# Mutations at the interface of a minibinder with pea IAA4

A methionine on a short helix, with a proline beside it and acidic residues all around, marks the binding site on the target, the PB1 domain of the auxin-induced protein IAA4 from Pisum sativum. A 94-residue minibinder faces this surface with its second and third helices. All structures and binding effects described here are computed, and none is an experimental measurement.

Target sequence: GIFVKVSMDGAPYLRKIDLRVYGGYSELLKALETMFKLTIGEYSEREGYKGSEYAPTYEDKDGDWMLVGDVPWDMFVTSCKRLRIMKG

Starting binder: SEERDEELLEEARELAEKAKEAFKEVKKAILKKKKLSKKEKKQALVRAMRAEFKILRKAYEKFMEQLEDEEIKRKVFEIFVKLHEFIKEEVKKD

Each mutant is made from, and compared with, the working design, the best binder up to that point. Target residues are identified as such; all others belong to the binder.

## Asn54, Met60 and Val80

Asparagine in place of Lys54, methionine in place of Tyr60 and valine in place of Phe80 are expected to reduce affinity greatly. Originally, Lys54 hydrogen-bonds to the backbone of target Glu45, both aromatic rings lie against target Met75, and Tyr60 hydrogen-bonds to target Asp74. The mutant has no reliable bound structure, so lost aromatic cover is only one possible cause.

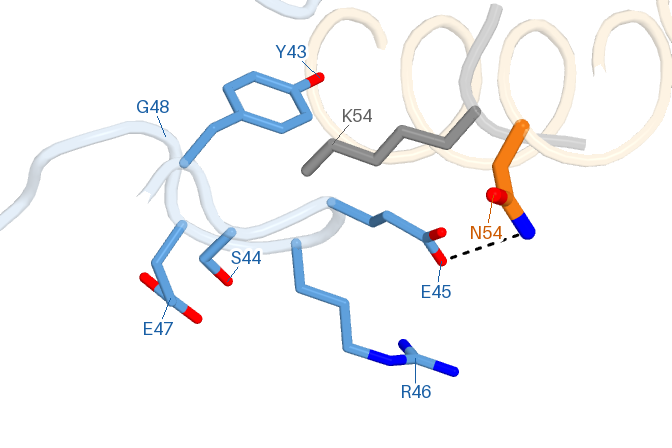
Asparagine in place of Lys54 near target Glu45, with the old side chain gray, the new one orange and target residues blue. Each close-up shows one of several predicted models, with close polar atoms joined by dashes; the text follows the consensus of the predictions, so the two can differ.

## Tyr54, His58 and Asn85

With tyrosine in place of Lys54, histidine in place of Lys58 and asparagine in place of Glu85, predicted affinity hardly moves. Tyr54 still touches target Glu45, but the hydrogen bond from position 54 and salt bridge from 58 disappear. Asn85 removes a like-charge pairing with target Asp62, while another appears between Glu89 and target Asp64. Gains and losses may cancel, and the starting binder stays.

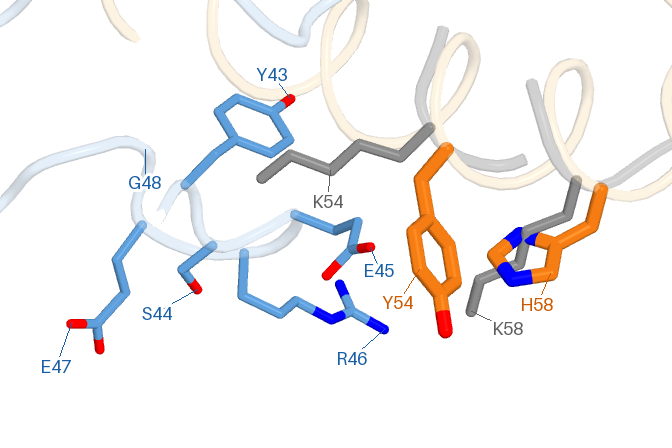
Tyrosine in place of Lys54 and histidine in place of Lys58, near target Glu45.

## Asn54, Gln57 and Asn88

A large reduction in affinity is expected from asparagine in place of Lys54, glutamine in place of Arg57 and asparagine in place of Lys88. Three positive charges leave an interface with an acidic partner, including the one bridging target Asp60, Asp62 and Asp64. The new contacts cannot be assigned with confidence.

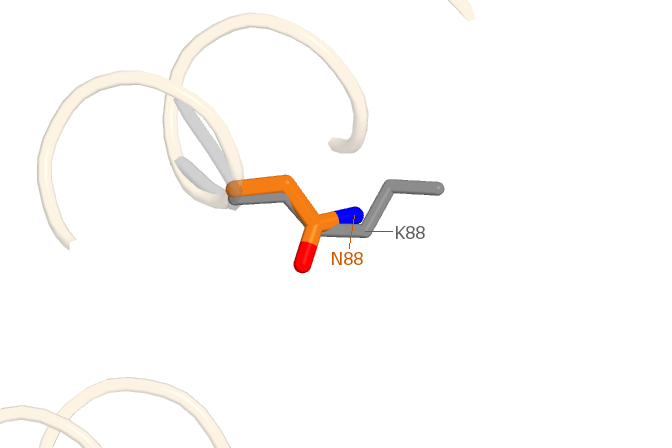
Asparagine in place of Lys88, with the earlier binder superposed on the new pose.

## Asn50, Phe57 and Tyr88

Asparagine in place of Arg50, phenylalanine in place of Arg57 and tyrosine in place of Lys88 are expected to reduce affinity sharply. Neutral side chains cannot reproduce the salt bridges of Lys88, or that of Arg50 with target Asp70. Lost attraction is plausible, although the mutant's placement is uncertain.

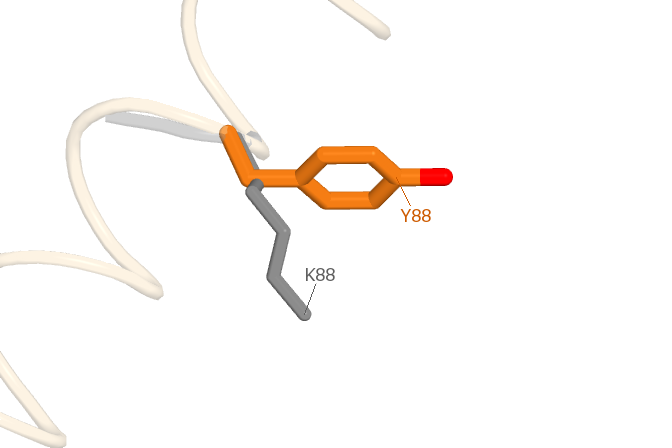
Tyrosine in place of Lys88, with the earlier binder overlaid on the new pose.

## Ala81

Alanine in place of Val81 leaves predicted affinity about the same and is not kept. Valine rests against target Met75, whereas alanine only grazes it. This contact appears dispensable, or is offset as Arg57 meets target Val71 and Lys58 settles against target Glu45.

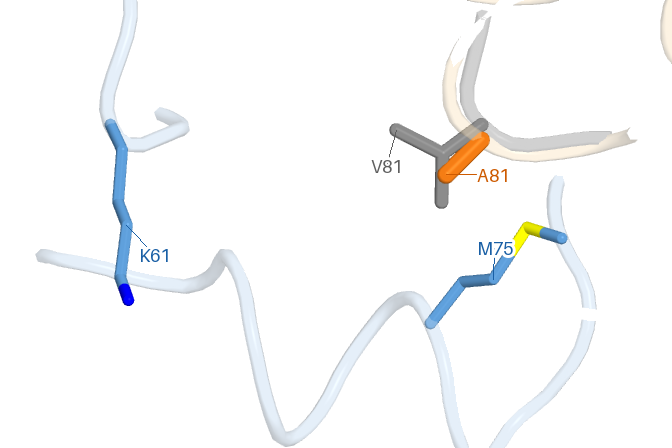
Alanine in place of Val81, near target Lys61 and Met75.

## Leu57, Met60 and Tyr80

The mutant with leucine in place of Arg57, methionine in place of Tyr60 and tyrosine in place of Phe80 is expected to have much lower affinity. The original residues cover target Pro72 and Met75 and hydrogen-bond to target Gly69 and Asp74. Without a dependable model of the complex, no single mutation can be blamed.

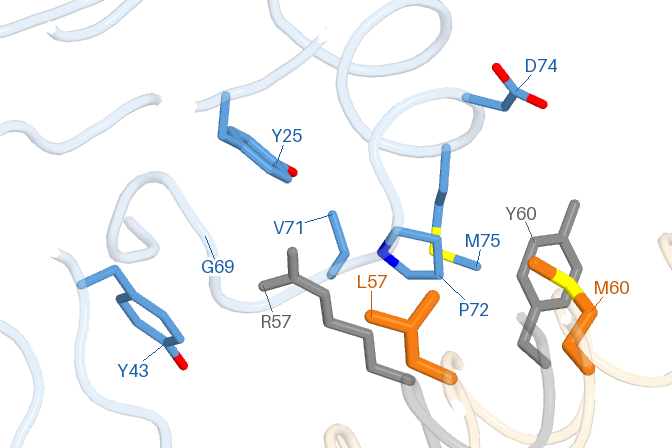
Leucine in place of Arg57 and methionine in place of Tyr60, around target Pro72 and Asp74.

## Lys57

Lysine in place of Arg57 is expected to enhance affinity, and it enters the working design. This second-helix position keeps its charge, its hydrogen bond to the backbone of target Gly69 and its contact with target Pro72, while exchanging target Tyr25 for target Val71. The slimmer lysine may fit this loop better than arginine's broad guanidinium group.

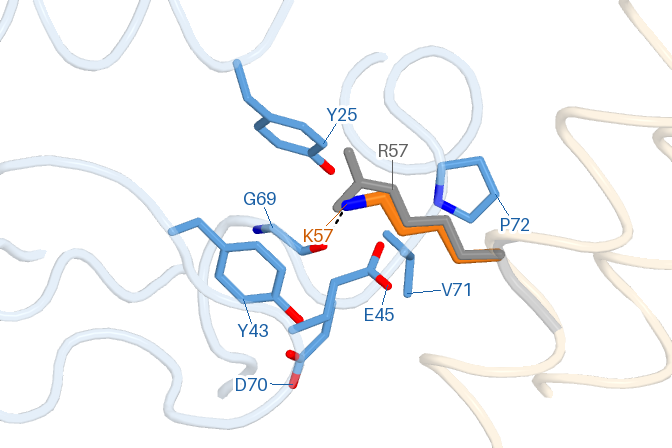
Lysine in place of Arg57, near target Tyr25, Gly69, Val71 and Pro72.

## Phe57

Little change in affinity is expected from phenylalanine in place of Lys57. The hydrogen bond to target Gly69 goes, but the ring lies along target Asp70, Val71 and Pro72, and Tyr60 and Phe80 regain contact with target Met75. Added packing may compensate for the bond. Lysine stays.

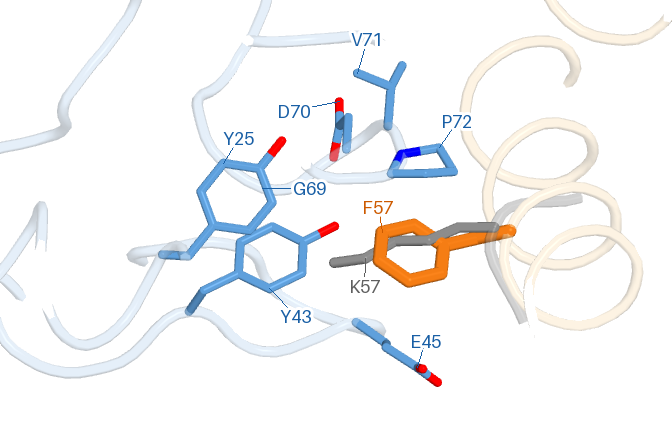
Phenylalanine in place of Lys57, beside target Asp70, Val71 and Pro72.

## His54, Phe84 and Ala91

Together, histidine in place of Lys54, phenylalanine in place of His84 and alanine in place of Val91 are expected to enhance affinity, and all are carried forward. His54 trades the backbone bond to target Glu45 for hydrogen bonds to target Tyr43 and Asp70. On the third helix, His84 touches only target Met75, whereas Phe84 also reaches target Val71 and Pro72, a nonpolar patch suited to a phenyl ring. Position 91 makes no lasting contact before or after. Either interface mutation could account for the gain.

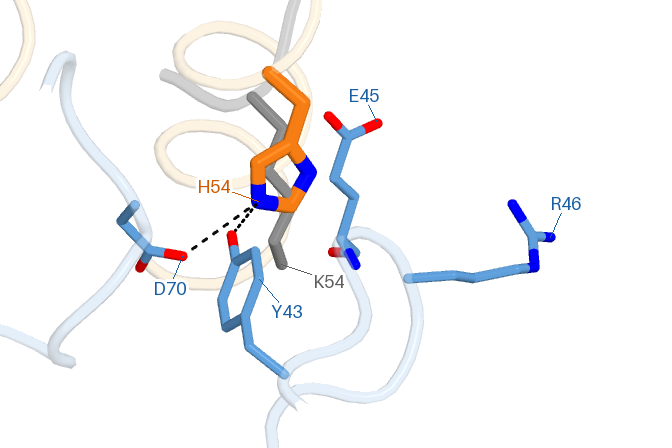
Histidine in place of Lys54, among target Tyr43, Glu45 and Asp70.

## Lys50, Phe57 and Met80

Lysine in place of Arg50, phenylalanine in place of Lys57 and methionine in place of Phe80 are expected to reduce affinity severely. In the working design, Arg50 pairs with target Asp70, Phe80 touches target Met75, and Lys57 now also forms a salt bridge with target Glu45. No trustworthy bound arrangement emerges. Phe57 alone is tolerated earlier, which tentatively implicates the other mutations or the combination.

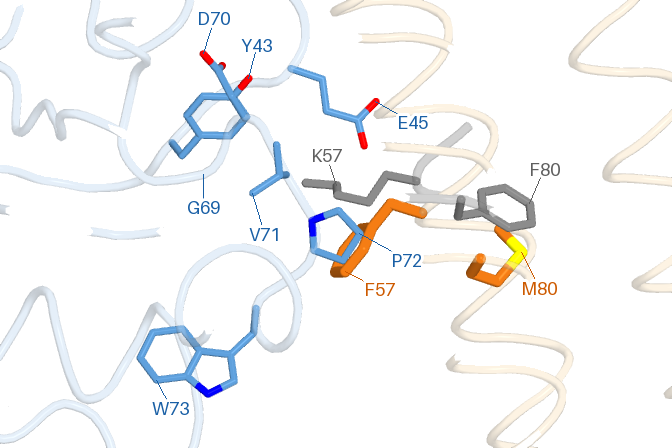
Phenylalanine in place of Lys57 and methionine in place of Phe80, with target Val71 and Pro72.

## Val57, Met84 and Asn88

Predicted affinity falls steeply with valine in place of Lys57, methionine in place of Phe84 and asparagine in place of Lys88. The mutant gives up salt-bridging lysines on both helices and the ring over target Val71, Pro72 and Met75. Its docking is too uncertain to show what replaces them.

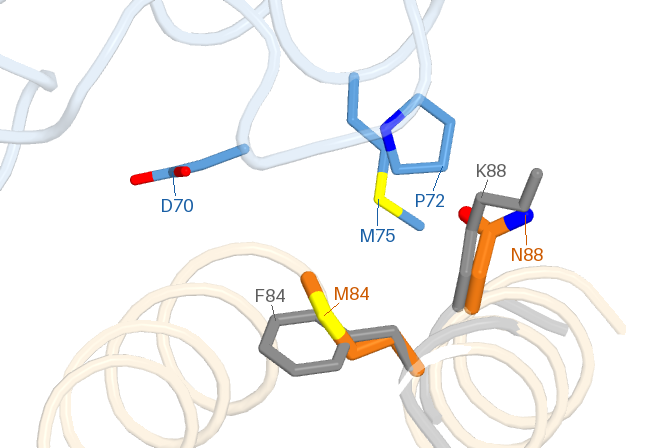
Asparagine in place of Lys88 and methionine in place of Phe84, with target Asp70, Pro72 and Met75 and the earlier binder overlaid on the new pose.

## Tyr77, Ile81 and Tyr88

Tyrosine in place of Phe77, isoleucine in place of Val81 and tyrosine in place of Lys88 are expected to reduce affinity greatly. The first two enlarge side chains adjoining target Met75, and the third removes the charge facing the target's aspartate cluster. The bound geometry is unresolved, leaving crowding and lost attraction as possibilities.

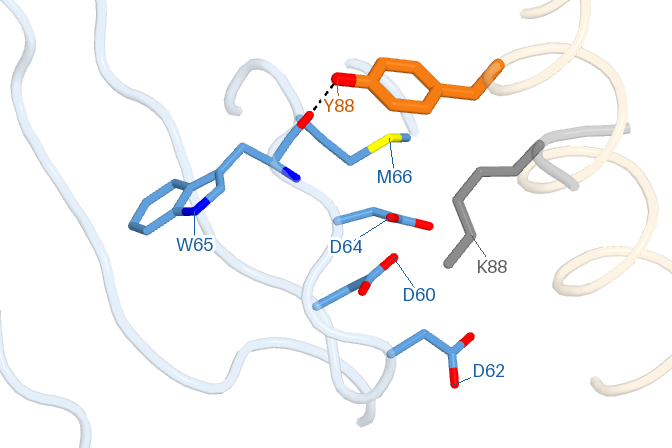
Tyrosine in place of Lys88, near target Asp60, Asp62 and Asp64.

## Val57

On its own, valine in place of Lys57 is expected to reduce affinity. It still touches target Val71 and Pro72 but loses the salt bridge to target Glu45 and the hydrogen bond to target Gly69. Unlike phenylalanine, this short, branched side chain may offer too little surface to compensate.

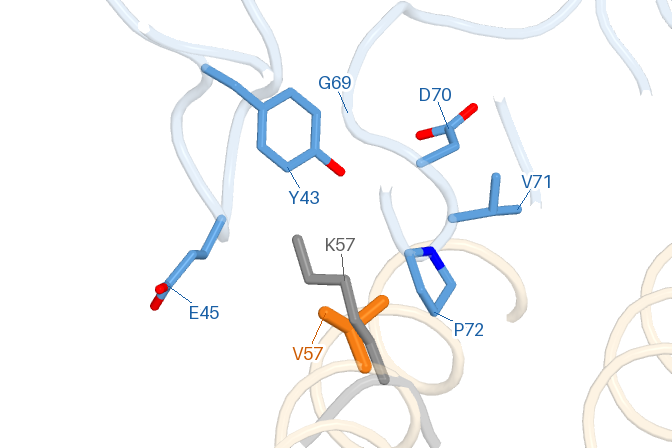
Valine in place of Lys57, near target Glu45, Gly69, Val71 and Pro72.

## Tyr84

Tyrosine in place of Phe84 has no clear effect on predicted affinity, so phenylalanine remains. Both rings cover target Val71, Pro72 and Met75, suggesting that the ring does the work and the hydroxyl adds little.

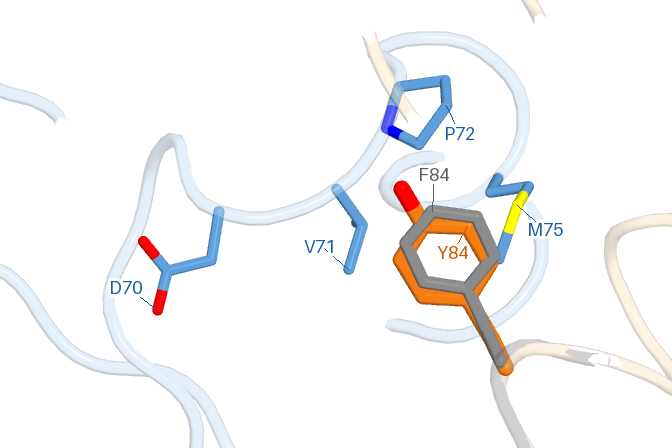
Tyrosine in place of Phe84, against target Val71, Pro72 and Met75.

## Asn57, Trp84 and His88

Combining asparagine in place of Lys57, tryptophan in place of Phe84 and histidine in place of Lys88 is expected to reduce affinity drastically. Histidine, shorter and mostly neutral, is an unlikely substitute for lysine at the target's aspartates, and tryptophan may crowd the nonpolar patch. No credible complex is available to check either idea.

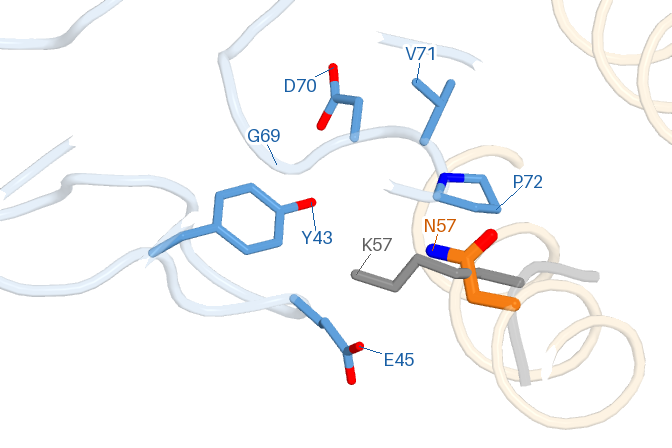
Asparagine in place of Lys57, near target Glu45 and Gly69.

## Lys6, Asp78 and His85

Lysine in place of Glu6, aspartate in place of Glu78 and histidine in place of Glu85 are expected to enhance affinity slightly, and all join the working design. Glu85 holds a negative charge near target Asp62, whereas His85 hydrogen-bonds to that residue. Arg50 also gains contact with target Tyr43. Positions 6 and 78 do not steadily touch the target, so relieved repulsion at 85 is a plausible explanation, though its effect is not isolated.

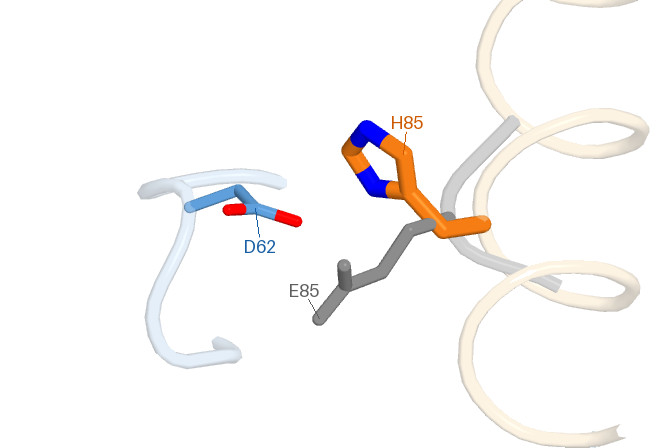
Histidine in place of Glu85, beside target Asp62.

## Tyr57

Affinity is expected to stay roughly level with tyrosine in place of Lys57, and lysine is retained. The ring keeps contact with target Val71 and Pro72 without the bond to target Gly69. As with phenylalanine, aromatic surface seems able to stand in for that bond.

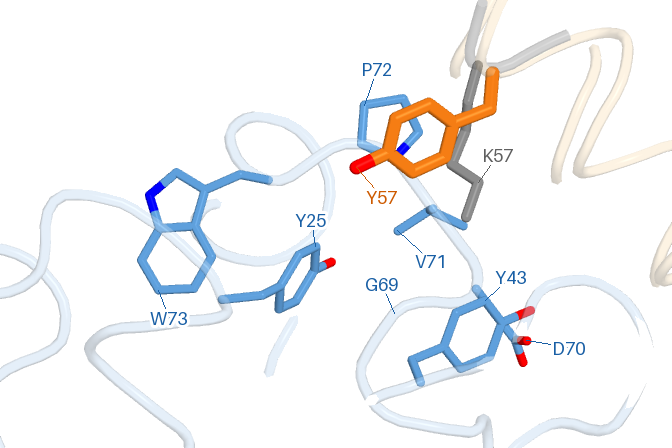
Tyrosine in place of Lys57, near target Gly69, Val71 and Pro72.

## Lys21, Asp61 and Val79

Lysine in place of Glu21, aspartate in place of Glu61 and valine in place of Ile79 leave predicted affinity essentially unchanged and are not adopted. These positions, one on each helix, make no persistent target contact in either form.

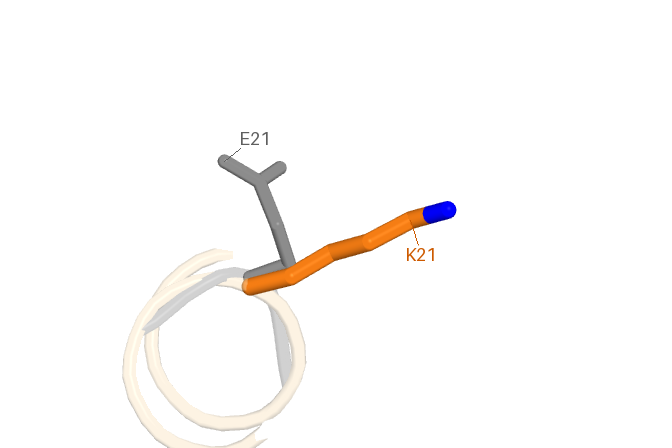
Lysine in place of Glu21, with no target residue near enough to show.

## Arg88

Arginine in place of Lys88 is expected to reduce affinity. Lysine bridges target Asp60, Asp62 and Asp64, whereas arginine pairs only with the last and adds a hydrogen bond to the backbone of target Trp65. Because the charge is conserved, geometry probably matters: a compact ammonium group may sit more readily among the carboxylates.

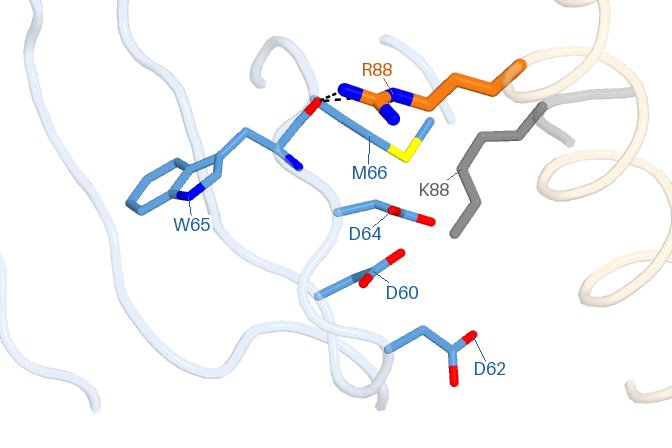
Arginine in place of Lys88, near target Asp60, Asp62, Asp64 and Trp65.

## The resulting design and what the predictions favor

The best design overall carries Lys6, His54, Lys57, Asp78, Phe84, His85 and Ala91. Its predicted affinity is far higher than that of the starting binder, and its interface is modelled with moderate confidence.

Final binder: SEERDKELLEEARELAEKAKEAFKEVKKAILKKKKLSKKEKKQALVRAMRAEFHILKKAYEKFMEQLEDEEIKRKVFDIFVKLFHFIKEEAKKD

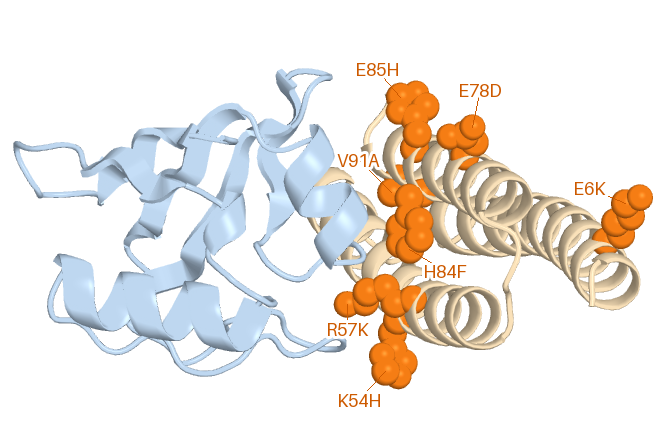
The final complex, with the target pale blue, the binder pale orange and side chains that differ from the start as orange spheres.

The predictions favor aromatic cover over target Val71, Pro72 and Met75. Position 84 accepts phenylalanine or tyrosine, and neighboring position 81 tolerates alanine. Tyr60, Phe77 and Phe80 complete the cover, although the evidence for keeping them comes only from combined mutations. At position 57, lysine is preferred to arginine and valine, while phenylalanine or tyrosine does about as well as lysine.

Around this patch, the predictions favor partners for the target's acidic residues: lysine rather than arginine at 88 for the aspartate cluster, Arg50 for target Asp70, and hydrogen-bonding histidines at 54 and 85, which in the final model meet target Glu45 and Asp62. Of these, only position 88 is tested alone. The predictions argue against stripping several positive charges or interface rings at once and, more tentatively, against placing an acidic side chain next to target Asp62.